# Reading a minibinder's interface, residue by residue

The starting design was an 89-residue minibinder against a carrier domain-containing protein from Actinomycetes. All structures, and all verdicts on whether a change strengthened, weakened or maintained binding, came from computation rather than measurement.

Target sequence: MPDATLTAELKDYLESEALIRFGEEITEDTDLFKAGVLDSFGYIALMNHLHERYGVELGEELLDSVRVSLRAIVELVEASAVPSAAHGEDGR

Starting binder sequence: RRRFNREEFKRDARELIEILKELFGDDGDPIVLSFEEELEENEDDERVERFLRQFLDYLKRRVQDRRSESFKRFILRILEDFLEEIFNR

Modelled complex:
Amino acid sequence: MPDATLTAELKDYLESEALIRFGEEITEDTDLFKAGVLDSFGYIALMNHLHERYGVELGEELLDSVRVSLRAIVELVEASAVPSAAHGEDGR
Amino acid sequence: RRRFNREEFKRDARELIEILKELFGDDGDPIVLSFEEELEENEDDERVERFLRQFLDYLKRRVQDRRSESFKRFILRILEDFLEEIFNR
């Protein structure tokens, strides 16, 4: 399950900087490119933001067959950060 | 800060255009040429400056991906979106 704090932070970023309004029409699973609410400018700004804020570099993973949604972005950011969490969270 | 530094803008624009010409390897790519022209004609435009800075920052970090065909297609799409935004708005 995605981190609620990270999800809220990225949602706030997208709402303030990309002018996306999450709610009834745009949800965490909405493909933001297909819905037309995130353009290439917004994508570049998002990638720079993720690098500056979280130290991650997402690129071709989002461009391929993966749906570009808030949930997908959060999961990819967490996967990039999980190597440090894997030391303490890999408890299966 | 909102003070435009024209010399810095021109330097960054030239650097970005050089990267784009390395990526596509031709003198005649109409999208790249159109983008170069728009940068020169709009050097005092806040939107253009912000885009230039963000785009250049992104490209400089993605040096290894510059050979990827999907990366190149994405870059062309960004240029087309920019030109549409500036020309049509």

The binder sat on its third and fourth helices. On helix 3, Phe51, Gln54 and Tyr58 lay along the target's Phe41, Ala45, Ile44 and Met47, while Arg61 and Arg62 paired with target Glu57. On helix 4, Phe74 met the target's Tyr43 and Leu63, Ile78 its Ser40, and Phe82 its Phe41.

## Helix 3 and the periphery

The first design combined Phe51His, Gln54Met, Phe55Trp and Arg61Lys. The original residues had touched, respectively, the target's Phe41; Ala45 and Asn48; Ile44, faintly; and Asn48, His51 and Glu57. The set was predicted to be deleterious. No reliable pose emerged, and no single replacement could be blamed.

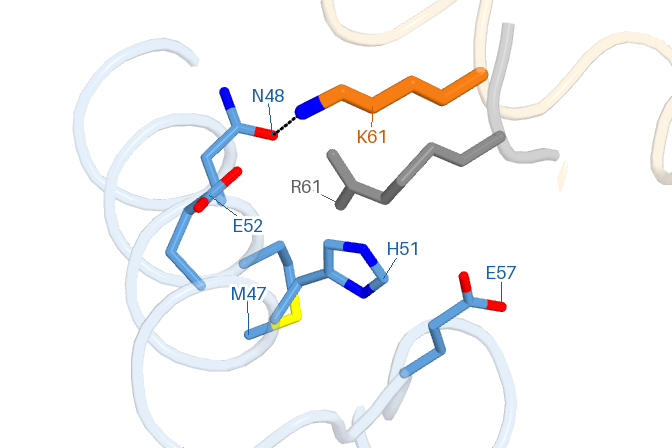
Arg61Lys near target Asn48, His51 and Glu57, with the old side chain gray, the new one orange and target residues blue. In every panel, a dashed line is a polar contact in that particular model; the text goes by what most predictions agree on, which may be fewer bonds.

Glu18Arg, Glu49Met, Glu85Arg and Arg89Gln replaced residues with no lasting hold on the target. This design was predicted to bind far more weakly, and its placement was uncertain. The contacts offered no explanation, though the added net positive charge may have mattered.

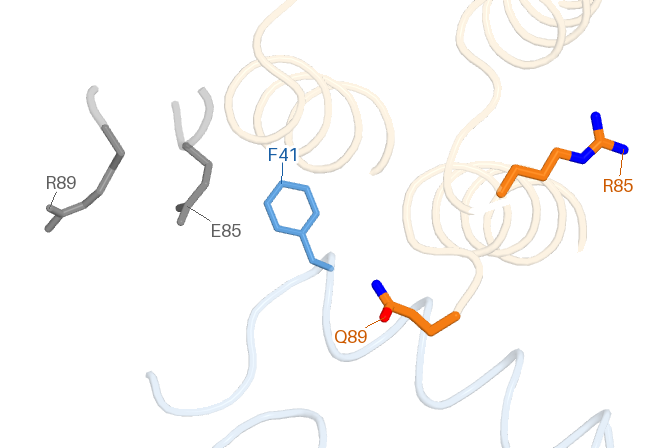
Glu85Arg and Arg89Gln near target Phe41, overlaid on the earlier pose.

Phe55His altered a ring that only grazed target Ile44. It was expected to hurt, and again no dependable pose resulted. Phe55 may support the binder's own core, where polar histidine would fit poorly.

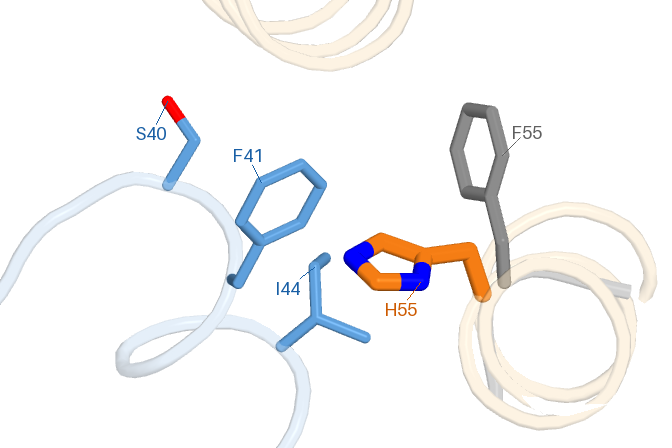
Phe55His beside target Ser40, Phe41 and Ile44.

Gln54Leu came next, where glutamine rested on target Ala45 and hydrogen-bonded through its backbone to target Asn48. The replacement was predicted to be neutral. Leucine kept both contacts and reached target Phe41, which binder Arg50 also picked up and binder Phe82 released, perhaps an even trade. The start remained the running best.

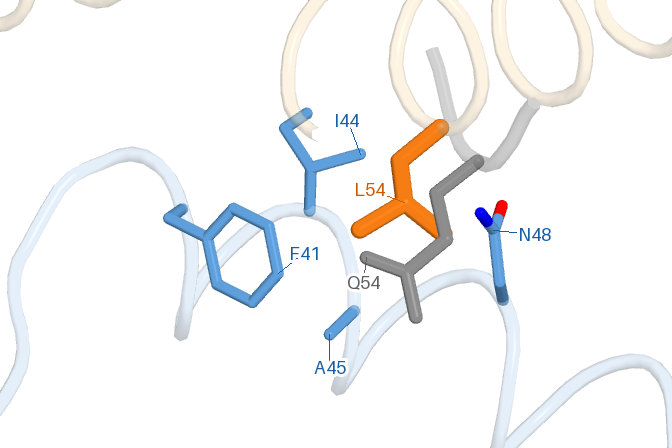
Gln54Leu among target Phe41, Ile44, Ala45 and Asn48.

## Helix 4 and the end of helix 3

Phe74Gln replaced the ring lying against the target's Tyr43 and Leu63. Predicted binding hardly moved. Glutamine touched the same residues, suggesting that this spot did not need an aromatic side chain.

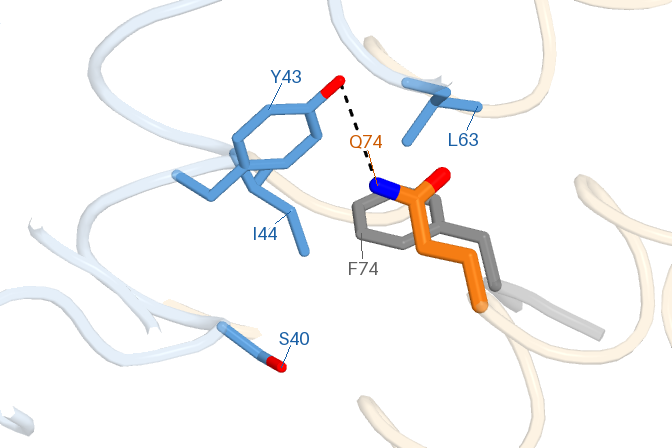
Phe74Gln against target Tyr43 and Leu63.

With Ser70Asn, the outgoing serine had only brushed target Glu60. The change was computed to make little difference. Asparagine hydrogen-bonded to target Asp64, but such a bond at the rim may gain little over bonding to water. Neither this nor Phe74Gln was kept.

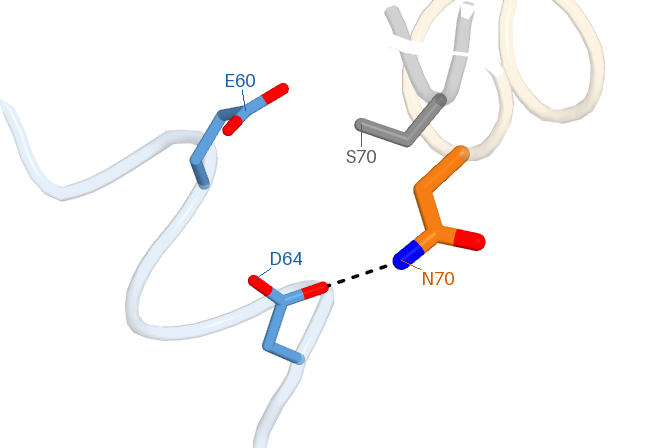
Ser70Asn near target Glu60 and Asp64.

Another design carried Arg62Val, Arg77Pro, Asp81Leu and Glu85Leu. Arg62 had formed a salt bridge with target Glu57, Asp81 had skimmed target Ser40, and the others had no stable contacts. The combination was computed to be strongly unfavorable, with no trustworthy pose. A helix-breaking proline was one plausible cause, but it was never tested alone.

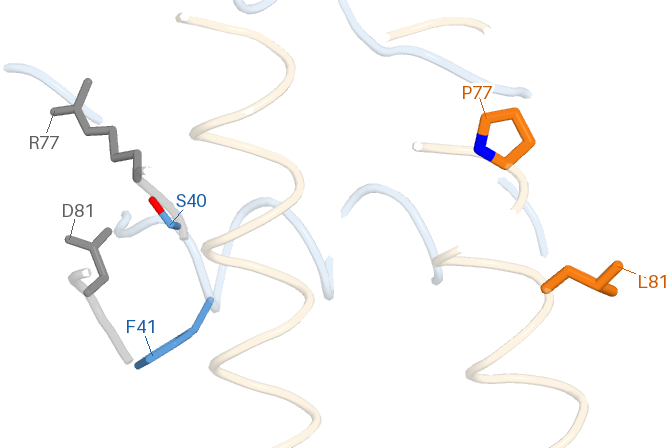
Asp81Leu and Arg77Pro near target Ser40 and Phe41, overlaid on the earlier pose.

Val63Met involved a residue that did not regularly touch the target. It was expected to help, and became the running best. Methionine made no steady contact either. Nearby, binder Arg61 settled against target Glu57, while binder Arg62 gave up its salt bridge there and met target Gly59. The effect was probably indirect, perhaps through packing within the binder.

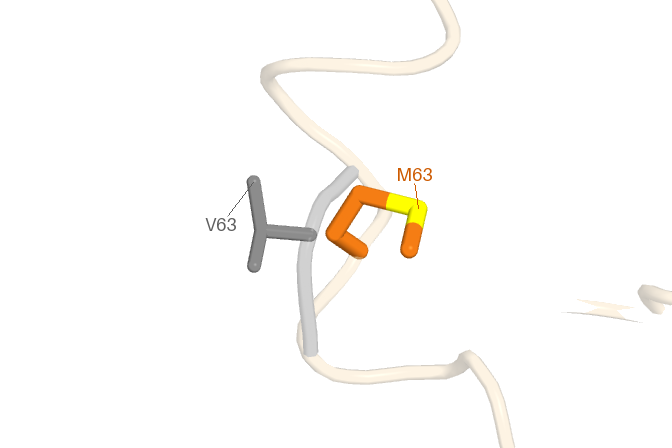
Val63Met, with no target residue close enough to draw.

## Facing the target's Asn48

Gln54Trp enlarged a residue whose backbone bonded to target Asn48. Binding was predicted to be weaker. Tryptophan lay across the target's Ile44, Ala45 and Asn48, but the pose shifted: binder Tyr58 left target Ile44, and binder Arg61 lost its packing on target Asn48. The ring was probably too large for a spot that had accepted leucine.

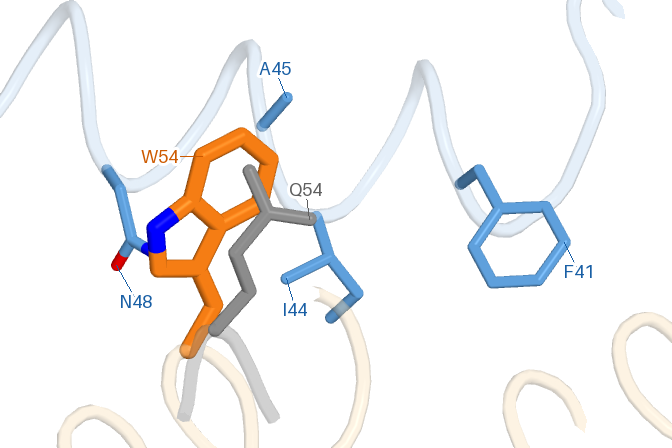
Gln54Trp beside target Ile44, Ala45 and Asn48.

Arg61Tyr replaced a side chain that hydrogen-bonded to the target's Asn48 and Met47 backbone, leaned on its His51 and formed a salt bridge with its Glu57. This was computed to be unfavorable. Tyrosine still touched target His51 and Glu57, but the hydrogen bonds and charge pairing vanished, suggesting that packing could not stand in for them.

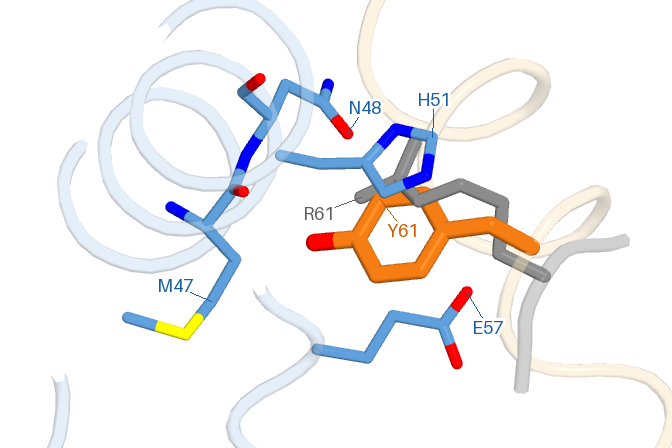
Arg61Tyr among target Met47, Asn48, His51 and Glu57.

Gln54Phe arrived with Arg77Leu, Glu85Leu and Ile86Leu. Gln54 had its backbone bond to target Asn48, Arg77 grazed target Ser40, Glu85 rested on target Phe41, and Ile86 had no regular partner. Together they were expected to hurt badly. Without a credible pose, the cause stayed unresolved.

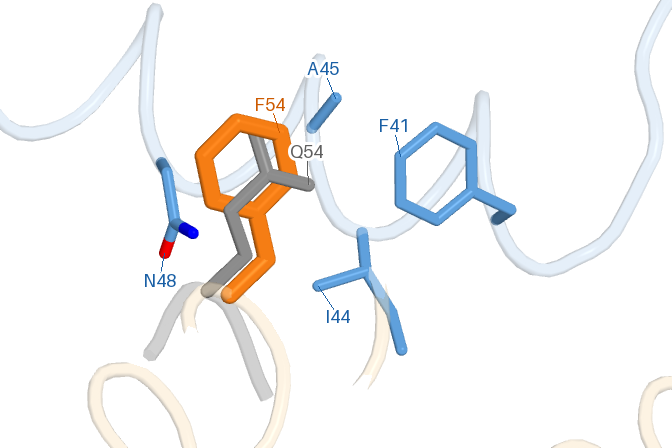
Gln54Phe near target Phe41, Ile44, Ala45 and Asn48.

## Around the target's Phe33, Ser40 and Glu57

Arg77Phe changed that same arginine, in glancing contact with target Ser40, on its own. The design was predicted to bind more tightly and took over as the running best, retaining Met63. The ring packed against the target's Phe33 and Leu63, likely covering a hydrophobic patch that charged arginine had left unused.

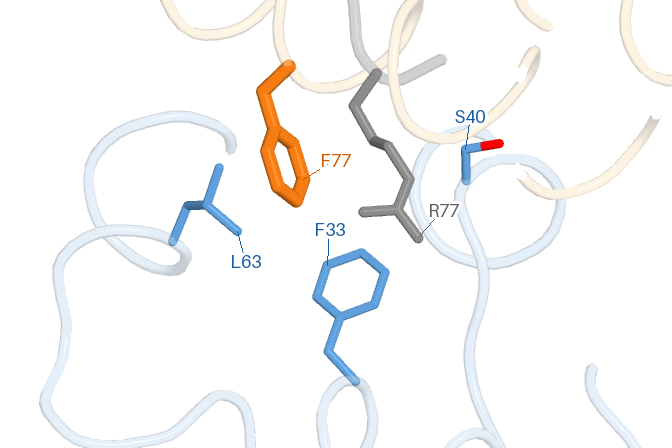
Arg77Phe with target Phe33, Ser40 and Leu63.

Arg62Thr shortened a residue that now lay against target Glu57 and paired with target Glu60. The replacement was predicted to be deleterious. Threonine kept the packing but not the salt bridge, and binder Arg47 lost its pairing with target Asp39. Despite a new salt bridge from binder Arg66 to target Glu61, this acidic edge seemed to prefer a long, positive side chain at position 62.

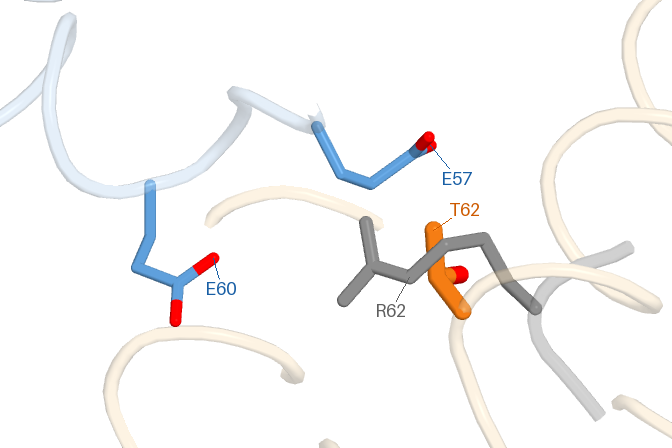
Arg62Thr near target Glu57 and Glu60.

Phe51His, Gln54Met, Arg62Lys and Asp81Glu were then combined. The outgoing residues touched, in order, the target's Phe41 and Ile44; Ala45 and Asn48; Glu57 and Glu60; and Ser40. Weaker binding was predicted. Methionine spread onto target Phe41 and Ile44, and lysine paired with target Glu57. However, histidine lost target Ile44, and glutamate sat near the like-charged target Asp39. Either drawback could have contributed.

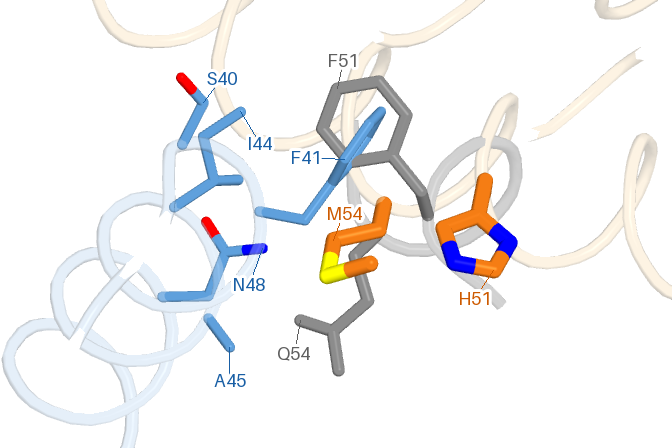
Gln54Met and Phe51His beside target Phe41, Ile44 and Ala45.

The next design held Gln54Leu, Asp57Lys, Leu79Ile and Asp81Asn. Gln54 had engaged the target's Ala45 and Asn48, Asp57 had brushed its Asn48, Leu79 had no steady partner, and Asp81 had hydrogen-bonded to its Ser40. The set was predicted to be beneficial, and all four entered the running best.

Leucine added target Phe41, lysine formed a salt bridge with target Glu52, asparagine met target Phe33, and isoleucine stayed out of contact. Binder Glu85 took over the bonds to target Ser40. Shedding negative charge plausibly suited this acidic target, but credit could not be divided, and Gln54Leu alone had earlier been computed to be neutral.

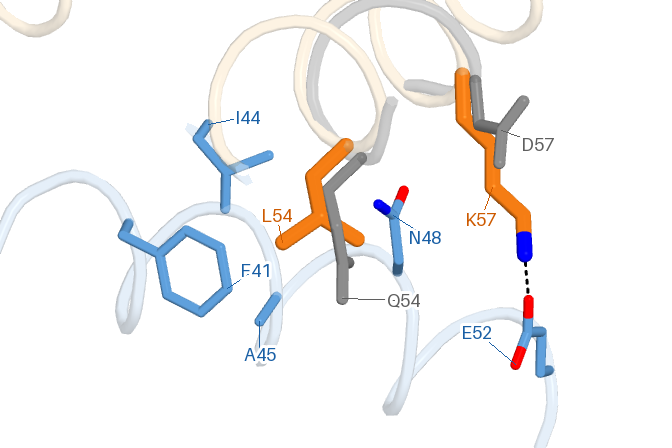
Gln54Leu and Asp57Lys near target Phe41, Ala45, Asn48 and Glu52.

## Against the target's Phe41, Leu63 and Met47

Arg50Gly removed a side chain resting on target Phe41. Binding was expected to stay about level, and the running best stood. Glycine scarcely reached the ring, so that contact probably contributed little.

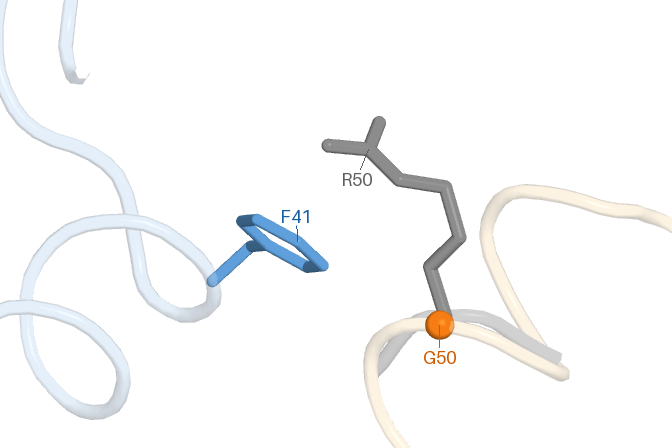
Arg50Gly beside target Phe41.

Phe77Gln replaced the ring lodged against the target's Phe33 and Leu63. The design was predicted to bind much more weakly. Glutamine held no steady contact, binder Ile78 left target Tyr43, and binder Asn81 left target Phe33. As with arginine, a polar side chain appeared unable to use this hydrophobic patch.

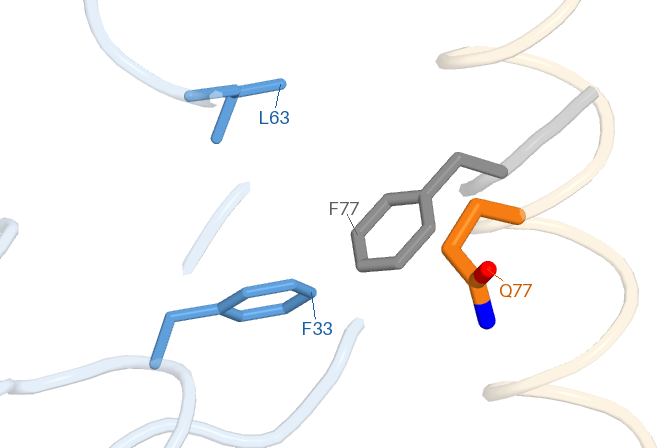
Phe77Gln near target Phe33 and Leu63.

Tyr58Phe removed the hydroxyl from a residue that packed against the target's Ile44 and Met47 and hydrogen-bonded to its Leu58 backbone. This was computed to be highly unfavorable. The ring's packing survived, but the bond disappeared, as did the salt bridge from binder Arg62 to target Glu60. The hydroxyl likely anchored the binder to this target loop.

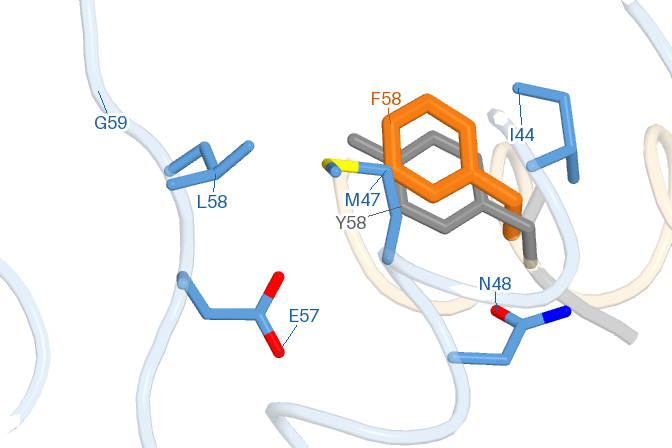
Tyr58Phe among target Ile44, Met47 and Leu58.

## The whole interface

The overall best carried Gln54Leu, Asp57Lys, Val63Met, Arg77Phe, Leu79Ile and Asp81Asn. It was predicted to bind far more tightly than the start, with a confidently modelled interface.

Final binder sequence: RRRFNREEFKRDARELIEILKELFGDDGDPIVLSFEEELEENEDDERVERFLRLFLKYLKRRMQDRRSESFKRFILFIIENFLEEIFNR

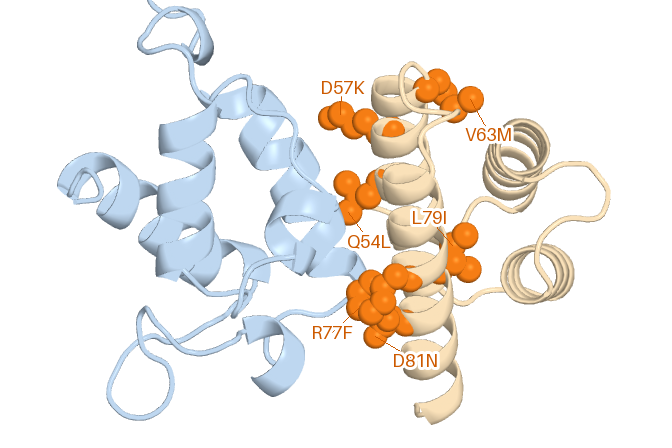
The final complex, with the target pale blue, the binder pale orange and side chains that differ from the start as orange spheres.

The predictions favored two aromatic anchors on the binder: Phe77 against the target's Phe33 and Leu63, and Tyr58 across its Ile44 and Met47, with the hydroxyl reaching its Leu58 backbone. They also favored binder Arg61 facing target Asn48 and Glu57, and Arg62 facing target Glu60. Phenylalanine at binder position 55 and methionine at 63 were preferred, possibly for internal packing, while Leu54, Lys57, Ile79 and Asn81 were supported only as a group. Binder positions 50, 70 and 74 tolerated the replacements tried.

The predictions argued against polar side chains at 77, losing the hydroxyl at 58, histidine at 55, tryptophan's bulk at 54, and uncharged replacements at 61 or 62.